Mutating a minibinder against a glyoxalase family protein

The target is a glyoxalase family protein from Myxococcota, possibly a single domain of it.

Target sequence: MSKSKSVITWFEIPCADLDRAARFYEAMTGTKLRRMEFVGVPHAMLASSEDVDVGGALVADPNNAPSGKGTVVYLDARGELDAWLERAQRAGGTIALPKTSIGEIGEIAFVIDTEGNRVGLHTR

Starting binder: SDEDEEEDKLWNKYFSILDEVAKEVLAEVKNSDRPYSPEEIAEMLKRKIKEKFGEEGLKEFKSSPNYRFLRKFFLSRFKRALEHLEREKKQ

Folding the sequences together gives this model.
């Protein structure tokens, strides 16, 4: 009775300024991020739907700083990659890899968010 | 909409309870003269969750559309907070 085939259960995107990061992702995705503090650490949730097997958050944790290197998380642009890229640029982000076709699997792009993280975007 | 506002209130309610559980268990671990095993900590969490939610509240939470998300969030963030606390105690 497996409910998920994902190899990850949670992801976090570090930030130095939670409000600045939340503004960027809200603008890029066109959604509102739920803000909260867990055990004294500010969070903004990137996924809150029960249909999502893997959730994640922006996290302002002093023990985990933003970086343009390391692991890349790909966010699902849900068929709106062009719109996400346009809004990301307007919100202060940088396009590190323009929209690129990967065949029948869809299209990808990379952005640098306002915290300096390199984040992947994917849509089918 | 009124439906979205009601879901937000329930989300915040469940989140607040989980946050309180995490803080109380972490405080007990921090103030203890002995280490707790992973099994003991799991039992502490289970007991506190049942206590704070109550039997009916826990049934409500588990059948809520927010359950899977909040459970994954809680487990992930609690484990990291506990790991950080245990490193500090070993100094």
């Amino acid at each position: 009775m497996s409910k998920s085939k994902s190899v990850i259960t949670w992801f976090e995107i570090p930030c130095a300024d939670l409000d600045r990061a939340a503004r960027f992702y809200e603008a890029m995705t066109g959604t509102k991020l739920r803000r909260m503090e867990f055990v004294g650490v500010p969070h903004a949730m990137l996924a809150s739907s029960e249909d999502v097997d893997v959730g994640g958050a922006l996290v302002a944790d002093p023990n985990n700083a933003p970086s343009g290197k390391g692991t890349v998380v790909y966010l699902d642009a849900r068929g709106e990659l062009d719109a996400w890229l346009e809004r990301a640029q307007r919100a202060g982000g940088t396009i590190a890899l323009p929209k690129t076709s990967i065949g029948e699997i869809g299209e990808i792009a990379f952005v640098i968010d306002t915290e300096g993280n390199r984040v992947g975007l994917h849509t089918r | 909409s009124d439906e979205d506002e009601e879901e937000d209130k329930l989300w915040n309610k469940y989140f607040s309870i989980l946050d309180e559980v995490a803080k109380e268990v972490l405080a007990e671990v921090k103030n203890s003269d002995r280490p707790y095993s992973p099994e003991e900590i799991a039992e502490m969490l289970k007991r506190k969750i049942k206590e704070k939610f109550g039997e009916e509240g826990l049934k409500e939470f588990k059948s809520s559309p927010n359950y899977r998300f909040l459970r994954k969030f809680f487990l992930s963030r609690f484990k990291r907070a506990l790991e950080h606390l245990e490193r500090e105690k070993k100094q």

All structures here were predicted, and effects on binding were judged from those models rather than measured.

In the first trial, the W11M+A22P+F69I variant was predicted to bind far worse than the starting design. The binder's W11 and A22, in helix 1, had rested against target R34/M36 and F38 respectively, while its F69, in helix 4, covered target W10, M45, A47 and S48. The variant could not be placed reliably. A mid-helix proline, which breaks backbone hydrogen bonding, is a natural suspect, but the mutations were not separated.

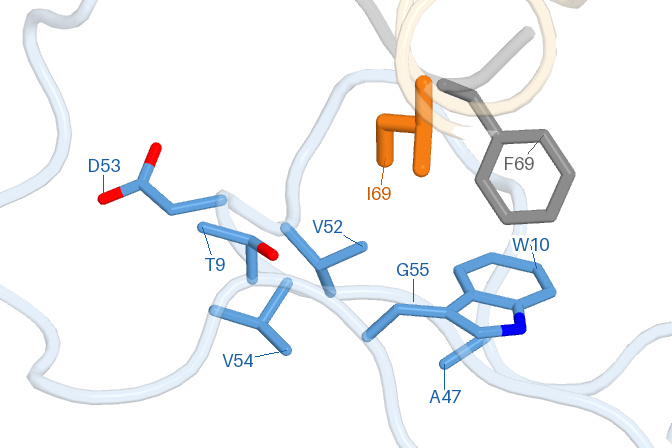
F69I near target W10, A47 and D53, with the old side chain in gray, the new one in orange and target residues in blue. Here and below, any dashes link polar atoms that lie close in one sampled model; the description keeps to bonds found in a majority of the models.

Trial 2 introduced R68K+K72N, and predicted binding was about unchanged. Lysine kept the positive charge at binder position 68 and its salt bridge to target D53. The shorter N72 lost the lysine's hydrogen bond to the D53 backbone and only grazed target T9 and D53, suggesting that this bond mattered little. The starting design was kept.

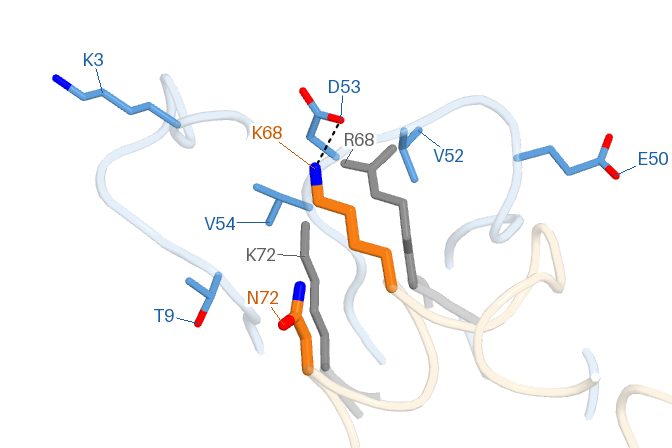
R68K+K72N near target T9, V52 and D53.

In trial 3, D19S+L75S sharply reduced predicted affinity. Binder D19 had lain against target F38 and hydrogen-bonded to the backbone of V39, whereas binder L75 had no steady contact with the target. No trustworthy complex emerged. Serine may have been too short at 19, or losing the leucine may have weakened the binder's own fold.

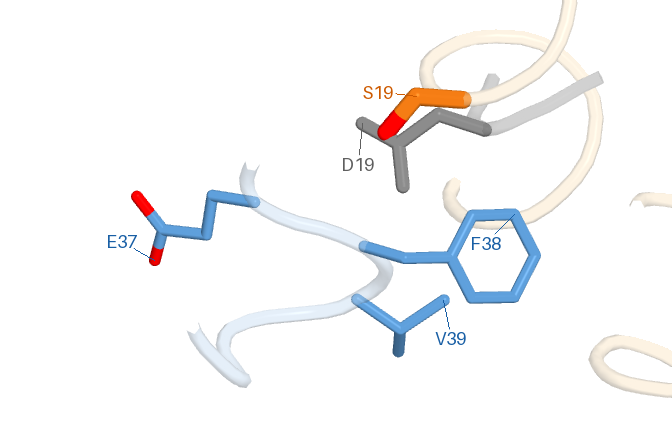
D19S beside target E37, F38 and V39.

The P65K+F73H variant of trial 4 was also a far worse binder in the predictions, with no dependable pose. The binder's loop residue P65 had only brushed target E50, but its F73 sat among target W10, F38, H43 and M45. A smaller, more polar histidine plausibly suited that largely hydrophobic patch poorly, though the loop mutation may have contributed.

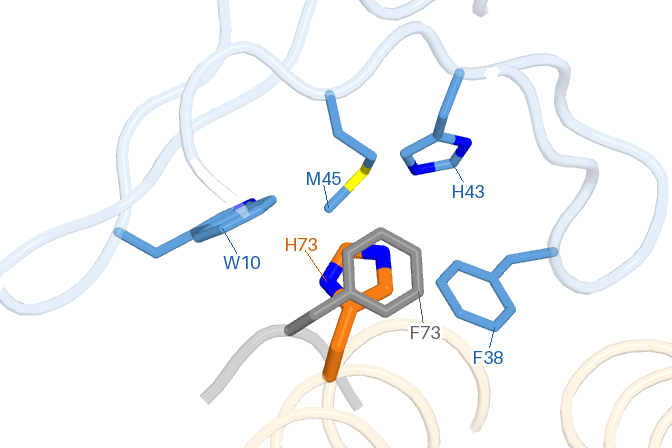
F73H among target W10, F38, H43 and M45.

Trial 5 made the mutations L26M+P65W+R80M, and the computed outcome was a steep decline. Binder L26 had touched target V39, and binder R80 had formed a salt bridge with target E12, which methionine cannot do. Tryptophan also replaced a loop-stiffening proline with a bulky ring. The binding mode became too uncertain to tell which mattered.

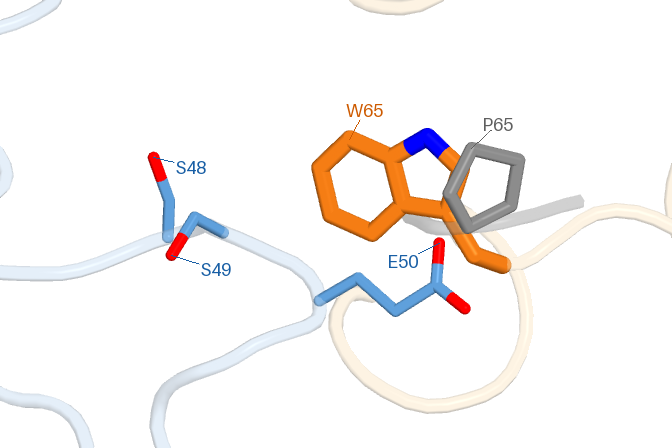
P65W near target S48, S49 and E50.

In trial 6, F15I+F69L+F74Y lowered predicted affinity. The binder's F15 had spanned target strand residues M36, E37 and F38, and its F74 also met F38. The mutations removed the rings at 15 and 69 and added a hydroxyl at 74. Any of these could have disturbed the hydrophobic fit, and there was no reliable structure to inspect.

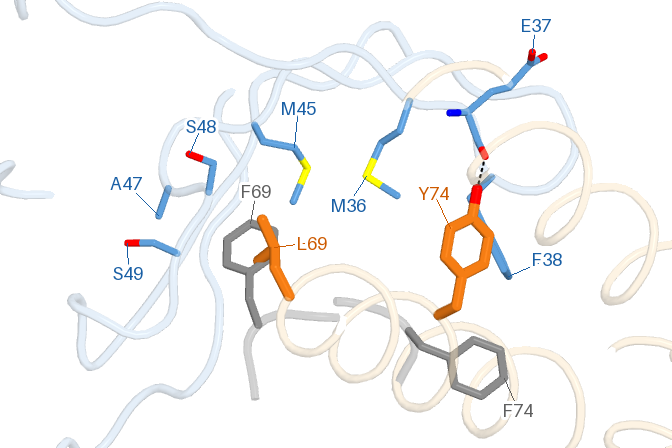
F69L and F74Y with target M36, F38, M45 and A47.

Trial 7's F15L+F73L+R77M variant was modelled as a worse binder than the best design so far, still the starting one. Binder R77 had paired with target E12, hydrogen-bonded to H43 and leaned on F38. Methionine could offer only the nonpolar part of that, while the leucines shrank two aromatic contacts. The model did not settle on a placement, leaving the blame undivided.

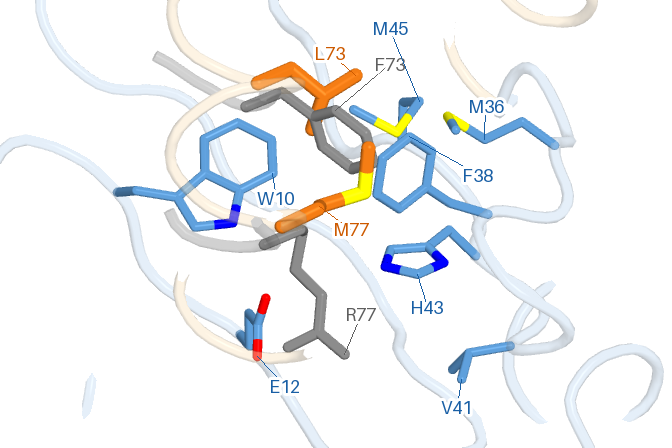
R77M and F73L near target W10, E12, F38 and H43.

Trial 8 brought in N12T+K23R+F78D, and predicted binding fell a long way. These binder residues had modest roles: K23 lay against target V39, while N12 and F78 just reached target R34 and F38 respectively. Those contacts don't explain the result, and the new pose was unreliable. One possibility is that a charged aspartate at 78 disrupted the binder's hydrophobic core.

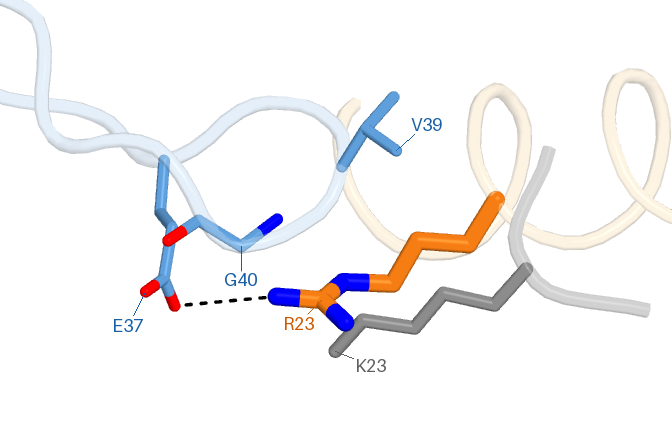
K23R near target E37, V39 and G40.

In trial 9, D8N+F15L+F69L reduced computed affinity, again without a convincing complex. Asparagine removed the charge behind binder D8's salt bridge to target R34, and the leucines trimmed the side chains facing target M36/F38 and W10/M45. Each variant replacing binder F15 had now fared worse, though always with other mutations present.

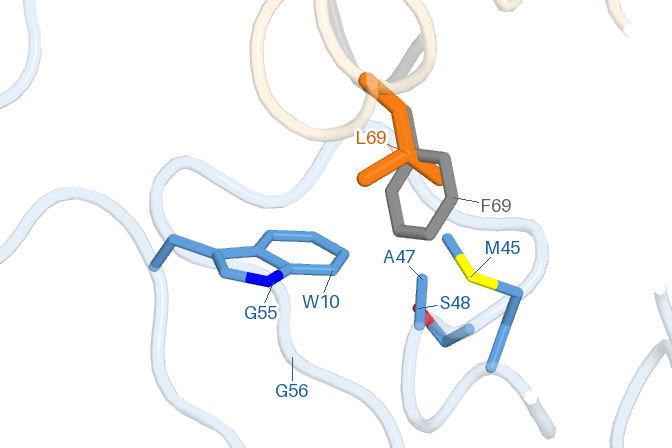
F69L near target W10, M45, A47 and S48.

The L26F+F69H+K72Q variant of trial 10 was expected to bind far worse than the starting design. It enlarged the binder residue facing target V39, neutralized the lysine near target D53, and put a polar ring where F69 had met target W10 and M45. That last swap seems a poor chemical match, but no credible pose was available to support the idea.

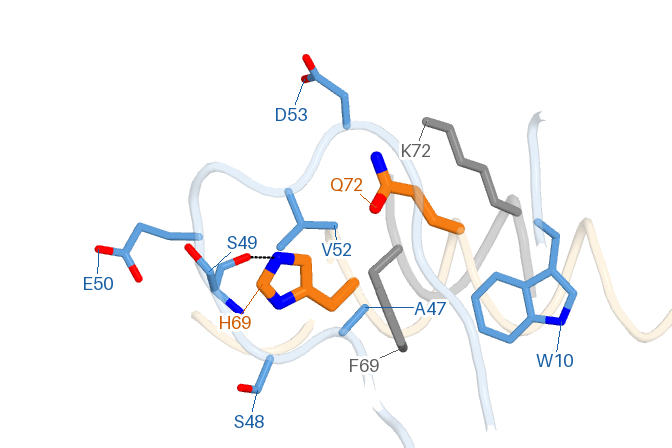
F69H+K72Q near target W10, A47, V52 and D53.

Trial 11 introduced F69L+S76V, and predicted binding improved. Binder L69 still nestled against target W10, M45 and A47, though it no longer reached S48. At binder position 76, serine had hardly met target W10, whereas valine made a real contact, plausibly because a nonpolar side chain suits the indole ring. Leucine could evidently work at 69, hinting that its companions caused the declines in trials 6 and 9. This became the best design so far.

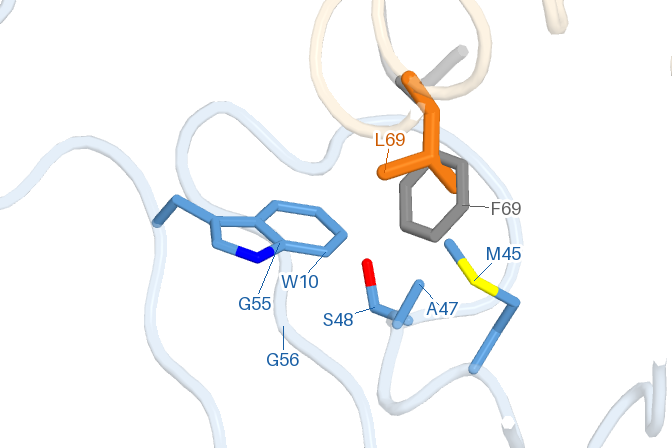
F69L with target W10, M45, A47 and G55.

In trial 12, R68K+R77M weakened predicted affinity. Neither residue at binder position 68 held a steady contact here. M77 lay against target W10, F38 and H43, but lost the arginine's salt bridges to E12 and D61 and its hydrogen bond to H43. Elsewhere, binder F73 gained target M36 and binder R80 gained H43 and V59, while binder D19 and L69 slipped off F38 and W10 respectively. Since R68K had been tolerated in trial 2, the missing charge at 77 is the likelier cause.

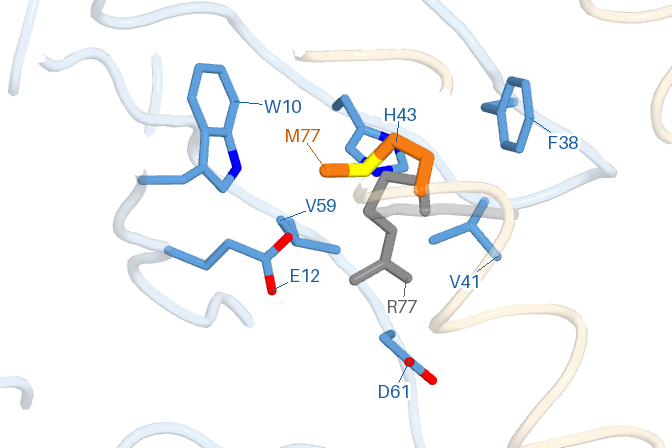
R77M near target W10, E12, H43 and D61.

Trial 13's D19N+N66H variant was a better predicted binder than the best design so far. Binder N19 kept the contact with target F38 and the hydrogen bond to the V39 backbone, and added one to the E37 backbone. Unlike charged aspartate, asparagine can donate hydrogen bonds as well as accept them, which suits exposed backbone. Binder N66 had only skimmed target R34, but H66 rested on target loop residue S49 and hydrogen-bonded to it. Either could have helped, and both were carried forward.

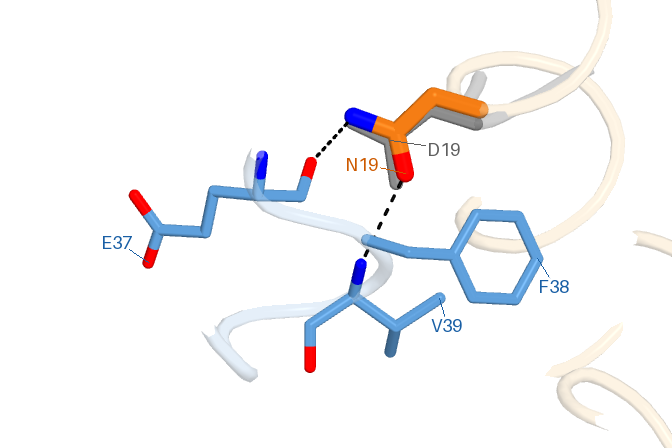
D19N alongside target E37, F38 and V39.

Trial 14 added D8E+N12Y+P65I, with essentially no change in computed binding. Binder E8 preserved the salt bridge to target R34, and binder I65 stayed marginal, near target S49 and E50. Binder Y12 lay along target R34 and hydrogen-bonded to the R35 backbone, where asparagine had made no lasting contact, and binder K23 picked up target V39. The extra contacts brought no net gain, and the mutations were not kept.

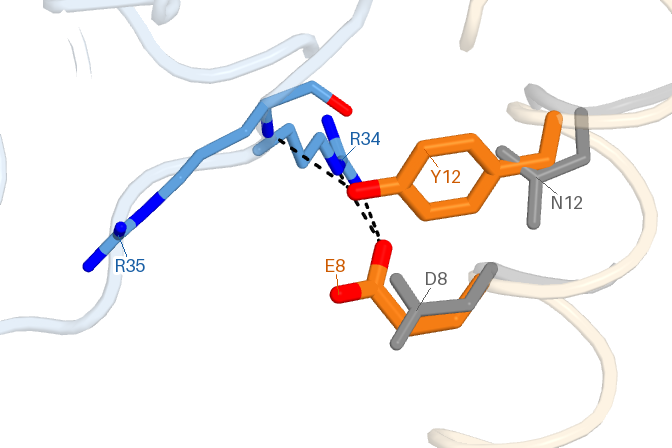
D8E+N12Y beside target R34 and R35.

In trial 15, F15N+V76K greatly reduced predicted affinity and left the pose undetermined. Binder F15 had covered target M36, E37 and F38, and binder V76 had sat on target W10. Both mutations put polar groups in nonpolar contacts, where shedding water would probably be costly, but their shares of the loss are unknown.

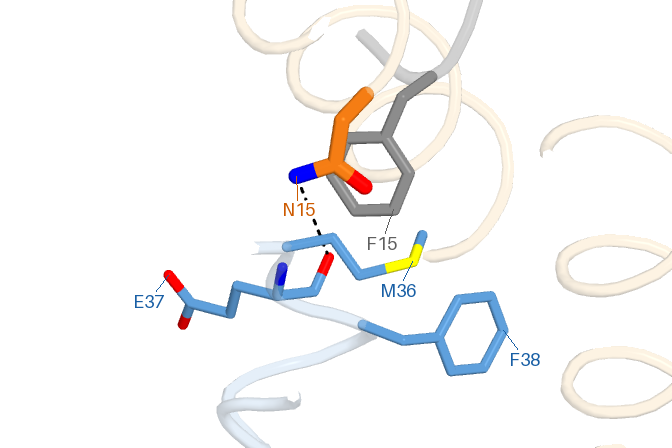
F15N next to target M36, E37 and F38.

The W11F+N12Y+V76A variant of trial 16 was predicted to bind better than the best design so far. Binder F11 kept the tryptophan's contacts with target R34 and M36 but gave up M45, and binder A76 still touched target W10. Binder Y12 again met target R34 and the R35 backbone, and binder K23 again gained target V39. Because N12Y also featured in the neutral trial 14, the gain may have depended on the smaller side chains at 11 or 76, which the contacts alone don't explain. All three mutations were kept.

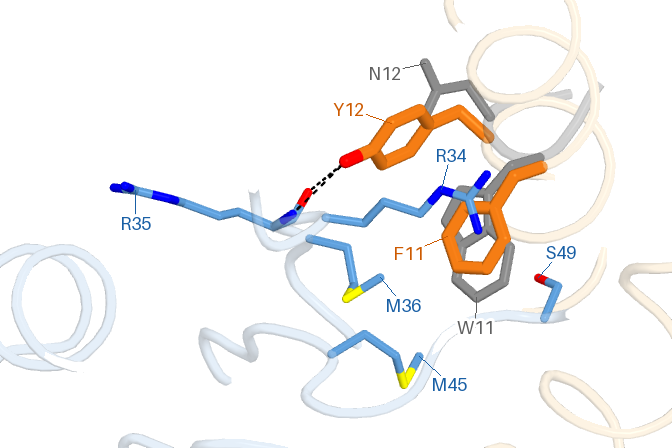
W11F+N12Y near target R34, R35, M36 and M45.

Trial 17 made the mutations L69M+A76L, and predicted binding declined. Binder L69 had by now reached target W10, M45, A47, S48 and S49, but M69 retained only M45 and A47. Binder L76 still met target W10, and binder K72 gained a hydrogen bond to the target's T9 backbone. However, binder H66 lost its hold on target S49, and binder R77 no longer pressed against target E12, though their salt bridge survived. The longer side chains may have nudged helix 4 out of position.

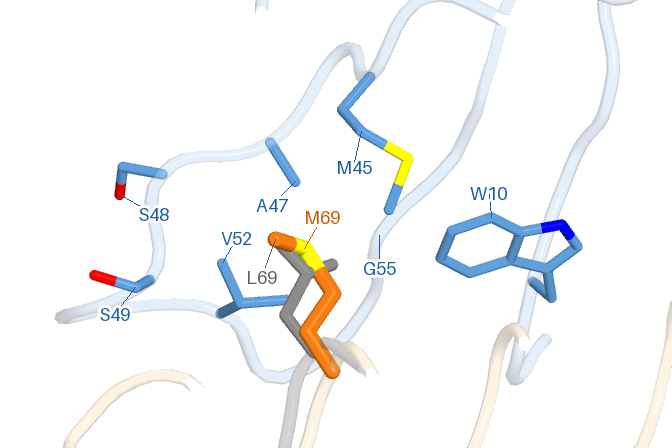
L69M near target W10, M45, A47 and S49.

The best design overall was the one from trial 16, predicted to bind far better than the start and with a confidently modelled interface. It carried W11F+N12Y+D19N+N66H+F69L+S76A.

Final binder: SDEDEEEDKLFYKYFSILNEVAKEVLAEVKNSDRPYSPEEIAEMLKRKIKEKFGEEGLKEFKSSPHYRLLRKFFLARFKRALEHLEREKKQ

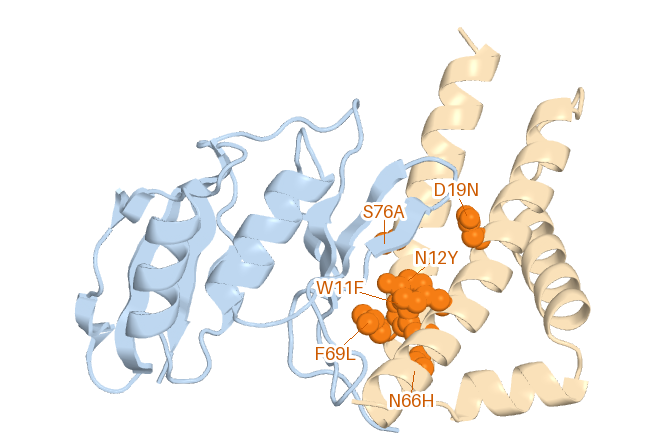
The whole final complex, with the target in pale blue, the binder in pale orange and side chains that differ from the start as orange spheres.

For this target, the predictions favor a hydrophobic center with polar partners around it, though every trial combined mutations, so single-position preferences are inferences. On binder helix 4, that means F73 against target W10, F38, H43 and M45, leucine at 69 over W10, M45 and A47, and a small nonpolar residue, alanine or valine, at 76 beside W10. Arginine at binder position 77 suits target E12, D61 and H43, and histidine at 66 can reach target S49.

On binder helix 1, the models favor aromatic residues at 11 and 15 along target R34 to F38, with tyrosine at 12 a compatible addition. Target F38 is further enclosed by binder A22 and F74, and asparagine at binder position 19 suits the target's E37 and V39 backbone. The peripheral salt bridges look adaptable, accepting either acid at binder position 8 for target R34, and arginine or lysine at 68 for target D53.

The predictions argue against replacing binder F15 or F73, removing the charge at 77, putting polar residues at 69 or lysine at 76, and lengthening 69 and 76 together. Proline within helix 1 and polar replacements for binder L75 or F78 also appeared only in much poorer variants, possibly because they harmed the fold.